# Minibinder mutations against a Paenibacillus hemerythrin-like protein

The target was a hemerythrin-like domain-containing protein from Paenibacillus.

Target sequence: MYGKKALLTVSQNSARPTGFMYAVERLQEEREGLMNEMKSIYIDALEVGRNADCDNVFQLLADLRMRTEAFVSNLHKYLEWEDEDLFPLVDDYFHKRPGPSITPSYWGLEKDREMGMLFIQSFLDLKVKEHNEETHTKIKHATSHMAQACLIMQEYFRLEAELLFPLADEILTDIDYFYS

Starting binder: RRRDDRLRELFDLISALYAIVYQLVFDDPENPVAPEALAAVEKVRRAIITGRDSPEDIHRRTAALPAAVRAGGLSADDPEIAEVLEEIDDVLR

Modelled complex:
């Protein structure tokens, strides 16, 4: 009891892997929440597109827009945390070990999130006022871009997990070795 | 240092090209040449991201990419693509 609890308490204020354990736990929780909302927005976007000619489509769009704006706000906070806190911690650990650089993998993640945001912005830029055939086509196009953004971001989170979770396992194995 | 800056610059250009062609494929699924261009650009982009290929192999693949995309004809109809390909050639020079 003493060793493990005391070590975790002391480690909170150091450059040791315990800061990384906290970051991994936050990553798993925040990521899961974003992915669940994203899956729900994907379904909603497709449904709104299928109902582009319905009498209540402007209410459906308003609801989807509000939902998407809230999601984007949460996503931006998460991505900022990744850039300022998580990725520097991973980079510090990785540079102390032999092997290929992960810096180009970060470049890929950065560009994938940018592309996802472009597709989201295409939807958020939608401006429609009247029921007509042109408006129905614009709604279908914009909601299809929102759905595609969800798929792009799903791939982002998958690649992020493929990069980060093996590193987390290595760090936890090193901790067990040194504190057994 | 100079090698890392050059690789990042090339990656940014390849990624810009990737985004343009990706959107073209998505918005015009019947484009006859855009899917092949997308696959070619993605292959080079993945090689850089994985970091498993030698710098010489990356350089060779990146240098071949503008000619491959031009051969498909996509750049003749899209000045944004033509401009990005010229920038890639300039960086490689």
């Amino acid at each position: 009891m003493y060793g493990k609890k005391a070590l975790l308490t002391v480690s909170q204020n150091s450059a040791r892997p315990t800061g990384f354990m906290y970051a991994v736990e936050r990553l798993q929780e925040e990521r899961e929440g974003l992915m669940n909302e994203m899956k729900s927005i994907y379904i909603d976007a497709l449904e709104v597109g299928r109902n582009a000619d319905c009498d209540n489509v402007f209410q459906l769009l308003a609801d989807l827009r509000m939902r998407t704006e809230a999601f984007v706000s949460n996503l931006h906070k998460y991505l900022e945390w990744e850039d300022e806190d998580l990725f520097p911690l991973v980079d510090d650990y990785f540079h102390k070990r032999p092997g290929p650089s992960i810096t180009p993998s970060y470049w890929g993640l950065e560009k994938d999130r940018e592309m996802g945001m472009l597709f989201i912005q295409s939807f958020l830029d939608l401006k429609v006022k009247e029921h007509n055939e042109e408006t129905h086509t614009k709604i279908k196009h914009a909601t299809s871009h929102m759905a595609q953004a969800c798929l792009i971001m799903q791939e982002y989170f998958r690649l992020e997990a493929e990069l980060l979770f093996p590193l987390a396992d290595e760090i936890l194995t090193d901790i067990d070795y040194f504190y057994s | 240092r100079r090698r890392d800056d050059r690789l990042r610059e090339l990656f940014d250009l390849i990624s810009a090209l990737y985004a343009i062609v990706y959107q073209l494929v998505f918005d015009d699924p019947e484009n006859p040449v855009a899917p092949e261009a997308l696959a070619a650009v993605e292959k080079v982009r993945r090689a850089i991201i994985t970091g498993r290929d030698s710098p010489e192999d990356i350089h060779r693949r990146t240098a071949a990419l503008p000619a491959a995309v031009r051969a498909g004809g996509l750049s003749a109809d899209d000045p944004e693509i033509a401009e990005v390909l010229e920038e890639i050639d300039d960086v490689l020079r």

All structures and outcomes were computed rather than measured, with each mutation judged by comparing predicted interfaces.

## 1. F11M

Phe11, on binder helix 1, lay against the target's Trp107, Gly108 and Lys111. With methionine there, predicted affinity rose, and this became the working design. Met11 touched only Trp107, while binder Leu7 and Ile48 reached target Pro104, and Ile48 formed a backbone hydrogen bond with target Ser105. Salt bridges to target Glu110 and Lys111 were lost, but binder Arg8 also escaped the like charge of Lys111. A slimmer, flexible side chain may have let this end settle differently.

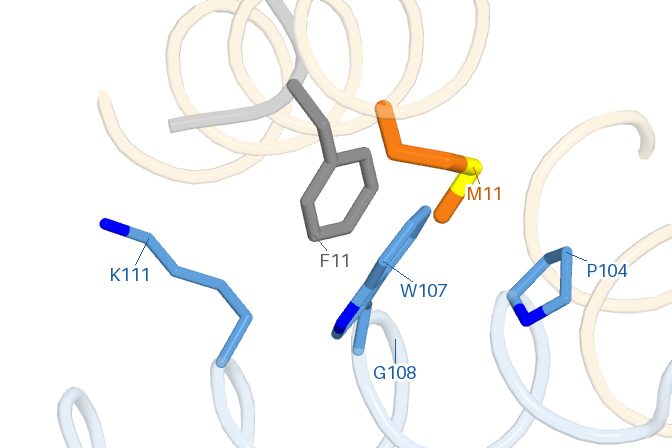
F11M, with the old side chain gray, the new one orange, and target Pro104, Trp107, Gly108 and Lys111 blue. Here and below, any dashes link polar atoms that lie close in one sampled model; the text counts only contacts that most of the models share.

## 2. Y18H

Further along helix 1, binder Tyr18 rested on target Met115. The histidine variant scored about level with the working design and was not kept. His18 still touched Met115, suggesting that a smaller aromatic ring could do the same job.

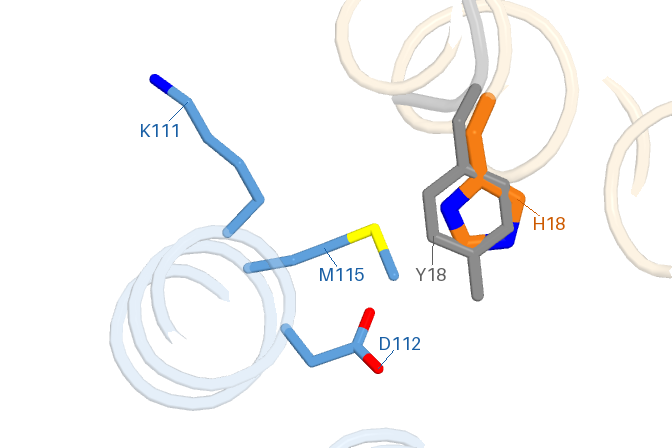
Y18H beside target Lys111, Asp112 and Met115.

## 3. Y22H

Tyr22, on binder helix 1, contacted target Met115, Phe119 and Ile152 and hydrogen-bonded to Gln148. Predicted affinity fell with histidine, so tyrosine stayed. His22 touched target Gln148, Leu151 and Ile152 without the hydrogen bond, and binder Phe26 moved off target Phe119 and His145. A polar imidazole probably suited this largely hydrophobic patch less well.

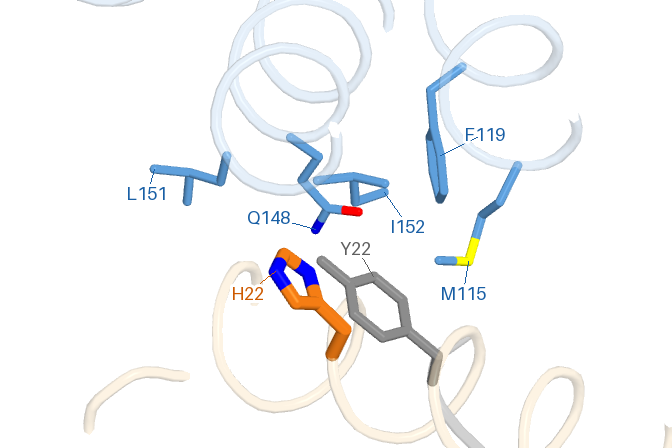
Y22H among target Met115, Phe119, Gln148, Leu151 and Ile152.

## 4. I49Q

On binder helix 2, Ile49 nestled against target Gly108, Leu109 and Leu159 and made a backbone hydrogen bond with Ser105. Glutamine scored far below the working design and was dropped. Gln49 retained only Gly108, and neighboring binder Ile48 lost its hold on target Pro104 and Ser105. The polar amide was likely a poor partner for the leucines.

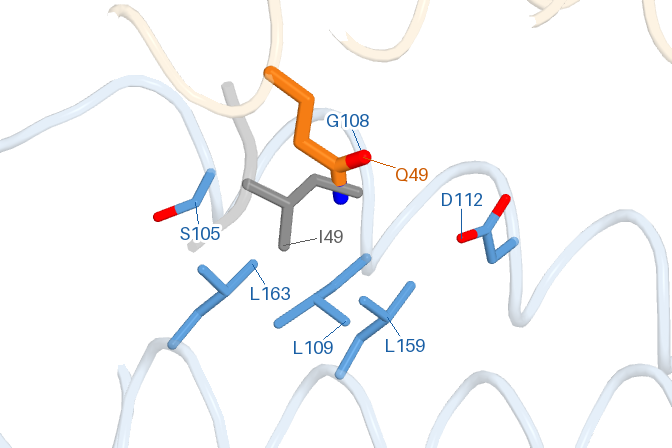
I49Q with target Ser105, Gly108, Leu109 and Leu159.

## 5. Y18I

This step put isoleucine in place of binder Tyr18, whose ring lay on target Met115. Predicted affinity fell steeply, and the working design was unchanged. Ile18 found no stable partner, and binder Tyr22 lost both Met115 and its hydrogen bond to target Gln148. Since histidine had been tolerated, a flat ring may have supported this pose in a way that a short, branched side chain could not.

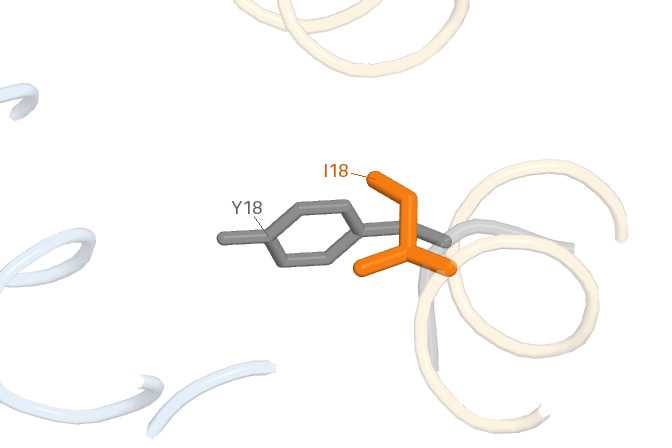
Y18I, with the old binder laid onto the new pose and no target residue near enough to draw.

## 6. R45L

Arg45, on binder helix 2, formed a salt bridge with target Asp112 and a hydrogen bond to the backbone of target Gly108. The leucine variant scored far below the working design and was discarded. It could not be placed reliably on the target, so its contacts were unknown. Leucine's side chain could make neither polar interaction, which suggested that the arginine helped anchor the binder.

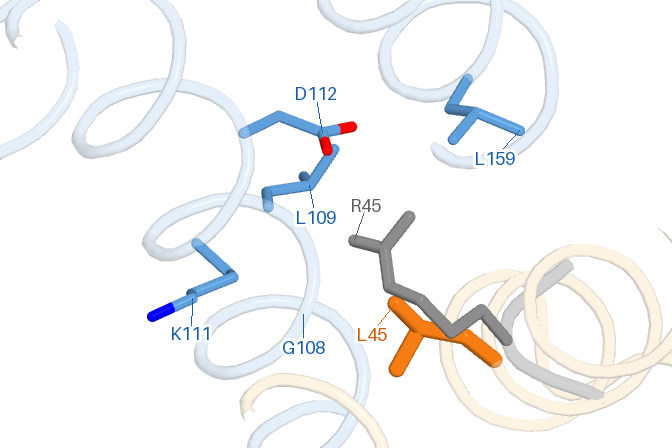
R45L laid onto the earlier design's pose, near target Gly108, Leu109, Lys111, Asp112 and Leu159.

## 7. R46M

The next binder residue, Arg46, paired with target Glu162 and leaned on Leu159, though it also sat near the positive charge of target Arg158. Methionine brought a large fall in predicted affinity and was not adopted. Met46 kept the Leu159 contact but lost the salt bridge. That charge pair apparently mattered more than any repulsion from Arg158.

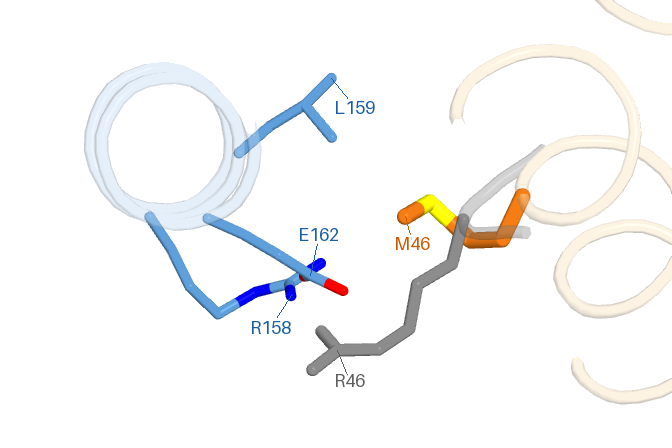
R46M facing target Arg158, Leu159 and Glu162.

## 8. S15Q

Ser15, on binder helix 1, touched target Lys111. With glutamine, the variant scored far below the working design, so serine remained. Gln15 touched the same lysine, and the contacts did not explain the drop. Limited room for a longer side chain was one possibility.

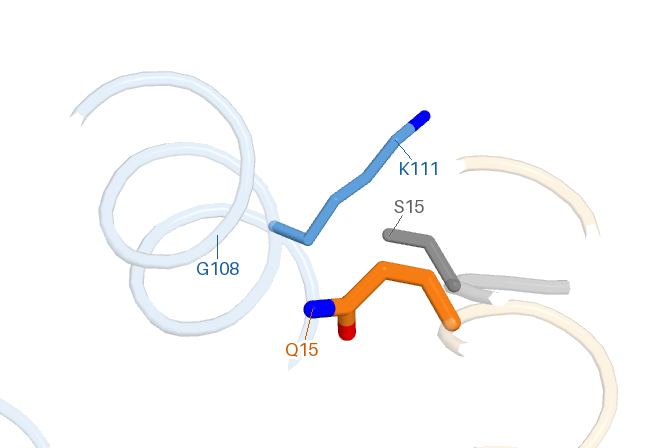
S15Q next to target Gly108 and Lys111.

## 9. R46F

Phenylalanine replaced binder Arg46, the partner of target Leu159 and Glu162. Predicted affinity fell sharply, and arginine was retained. Phe46 only grazed Glu162 and no longer rested on Leu159. As with methionine, binder Tyr22 also lost its hydrogen bond to target Gln148. Together, the two mutations suggested that hydrophobic bulk could not stand in for the salt bridge.

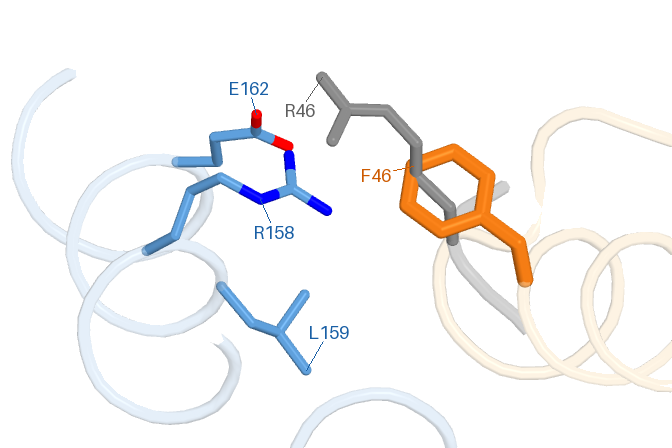
R46F alongside target Arg158, Leu159 and Glu162.

## 10. Y22I

Binder Tyr22, spanning target Met115, Phe119, Gln148 and Ile152, was changed to isoleucine. Predicted affinity hardly moved, and the mutation was not carried forward. Ile22 touched only Gln148 and Ile152, while binder Arg8 regained its salt bridge with target Glu110. The tyrosine's hydrogen bond thus seemed dispensable when the replacement was hydrophobic.

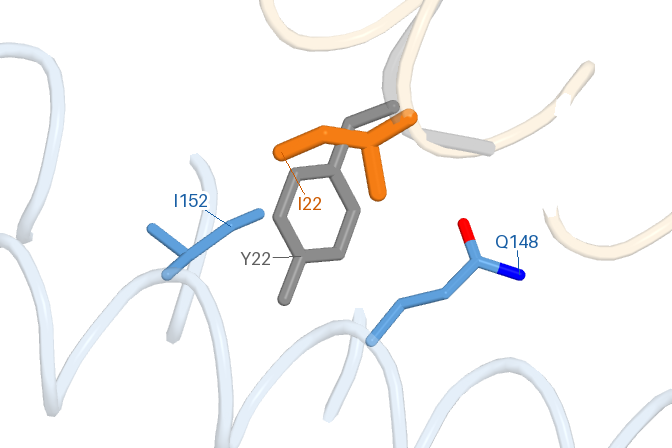
Y22I with target Gln148 and Ile152, the old binder superimposed on the new pose.

## 11. I49M

Methionine took the place of binder Ile49, which sat against target Gly108, Leu109 and Leu159. It scored below the working design and was set aside. Met49 preserved Gly108, Leu159 and the backbone hydrogen bond with target Ser105, but lost Leu109, and binder Ile48 again left target Pro104 and Ser105. The penalty was smaller than for glutamine, implying that hydrophobicity helped here and that isoleucine's shape also counted.

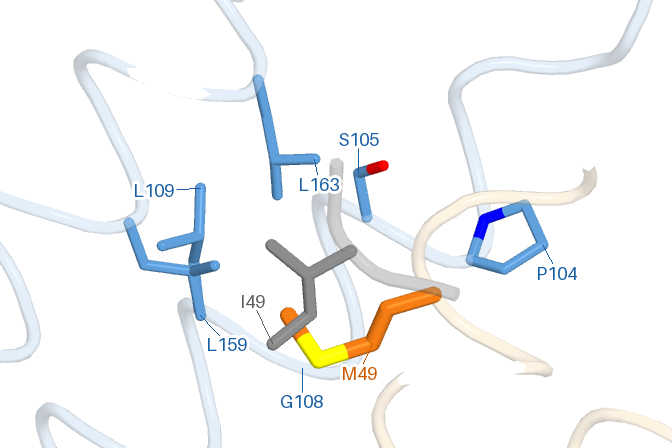
I49M amid target Pro104, Ser105, Gly108, Leu109, Leu159 and Leu163.

## 12. F26L

Phe26, at the end of binder helix 1, covered target Phe119, Ser144, His145 and Gln148. Swapping it for leucine made predicted affinity fall a long way, so phenylalanine stayed. Leu26 reached only Phe119 and Gln148. It probably lacked the broad, flat face that a ring offered this surface.

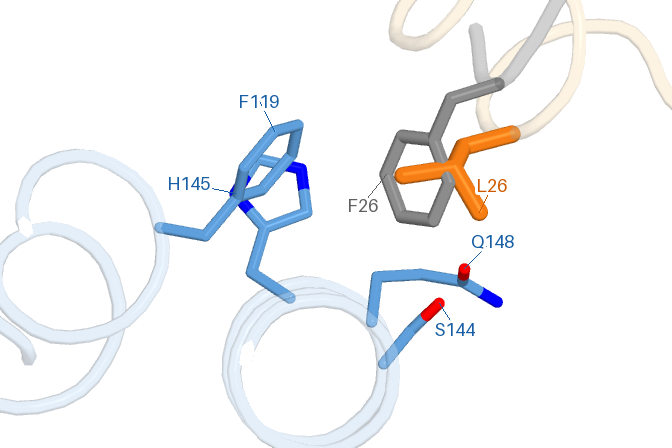
F26L against target Phe119, Ser144, His145 and Gln148.

## 13. Y22L

Leucine was substituted for binder Tyr22, which still touched target Met115, Phe119 and Ile152 and hydrogen-bonded to Gln148. The variant scored above the working design and replaced it, giving F11M+Y22L. Leu22 settled on target Leu151 and Ile152, and other contacts shifted. Binder Ser15 reached target Met115, binder Gln23 met target Gln148, and binder Arg8 paired with target Glu110. Meanwhile, binder Met11, Tyr18 and Phe26 left target Trp107, Met115 and Phe119, respectively. Leucine likely matched the aliphatic patch better than histidine, and its edge over isoleucine pointed to shape as well.

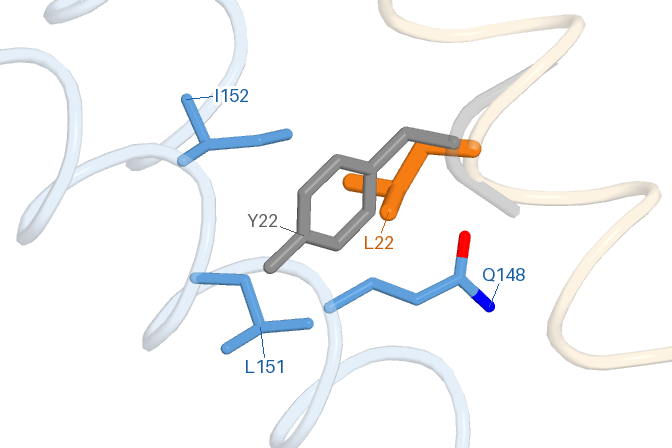
Y22L near target Gln148, Leu151 and Ile152, with the old binder overlaid on the new pose.

## 14. E42A

Glu42, on binder helix 2, lay close to the like-charged target Glu155. Predicted affinity fell with alanine, and glutamate was kept. Ala42 made only glancing contact with Glu155. Further away, binder Thr50 lost target Leu159, and binder Arg52 lost target Leu167 and its salt bridge with Glu170. These losses may have outweighed any relief from repulsion.

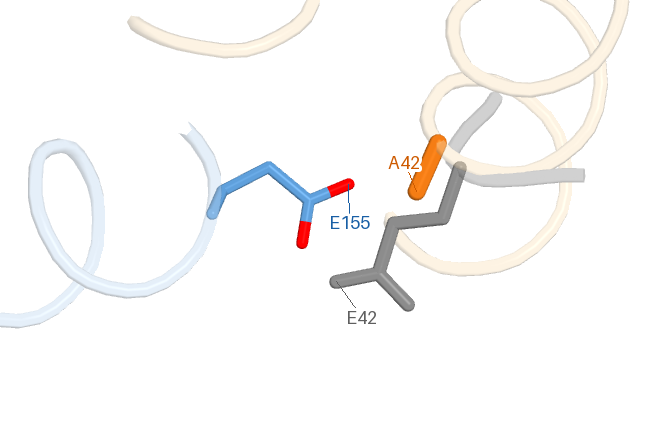
E42A opposite target Glu155.

## 15. F26H

Binder Phe26 now rested on target Ala147, Gln148 and Leu151. Histidine scored about the same, leaving the working design as it was. His26 only brushed the target's Tyr42, Leu46, Ser144, Ala147 and Leu151, but binder Ala19 gained a backbone hydrogen bond with target Gln148, and binder Asp27 hydrogen-bonded to target Ser144. These bonds may have offset the looser packing. A ring might also have suited the site better than leucine, although leucine was tested before Y22L.

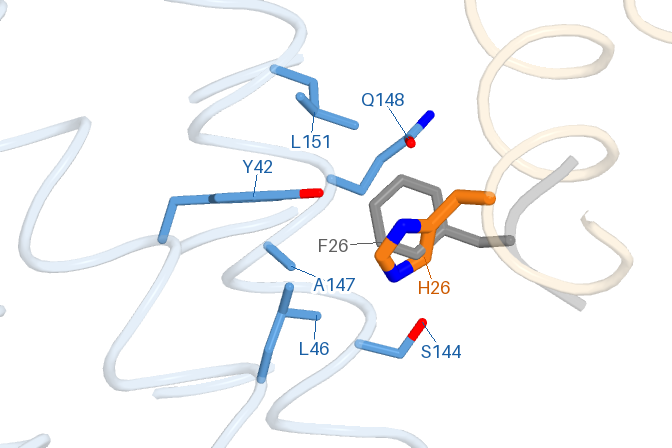
F26H with target Tyr42, Leu46, Ser144, Ala147, Gln148 and Leu151.

## Final design and target preferences

The best design was F11M+Y22L, which scored far above the starting binder and had a confidently predicted interface.

Final binder: RRRDDRLRELMDLISALYAIVLQLVFDDPENPVAPEALAAVEKVRRAIITGRDSPEDIHRRTAALPAAVRAGGLSADDPEIAEVLEEIDDVLR

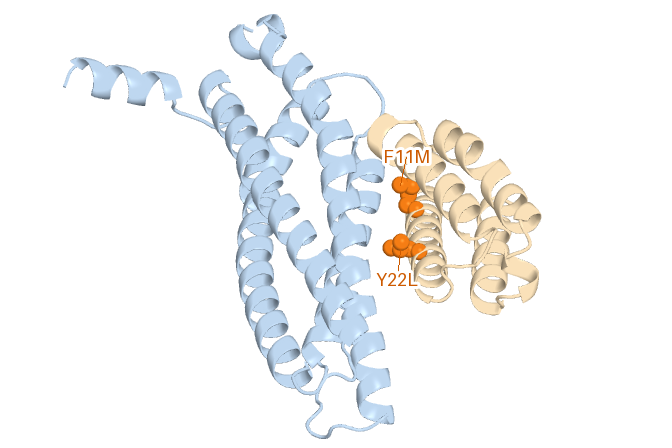
The final complex, with the target pale blue, the binder pale orange, and side chains that differed from the start as orange spheres.

On binder helix 2, the predictions favored arginines at 45 and 46, paired with target Asp112 and Glu162, and isoleucine at 49 against target Gly108, Leu109 and Leu159. Binder Arg8 and Arg52 made further salt bridges in the final model, but neither was mutated.

On helix 1, they favored methionine over phenylalanine at 11, serine over glutamine at 15, and leucine at 22 against target Leu151 and Ile152. Rings appeared to suit 18 and 26, where histidine was tolerated without gain.

The changes to avoid, by these predictions, were hydrophobic replacements for Arg45 or Arg46, glutamine or methionine at 49, histidine at 22, and branched aliphatic residues at 18 or 26, all tested before Y22L shifted the contacts. Trimming binder Glu42 to alanine was also disfavored, so a nearby like charge was not reason enough to remove a side chain.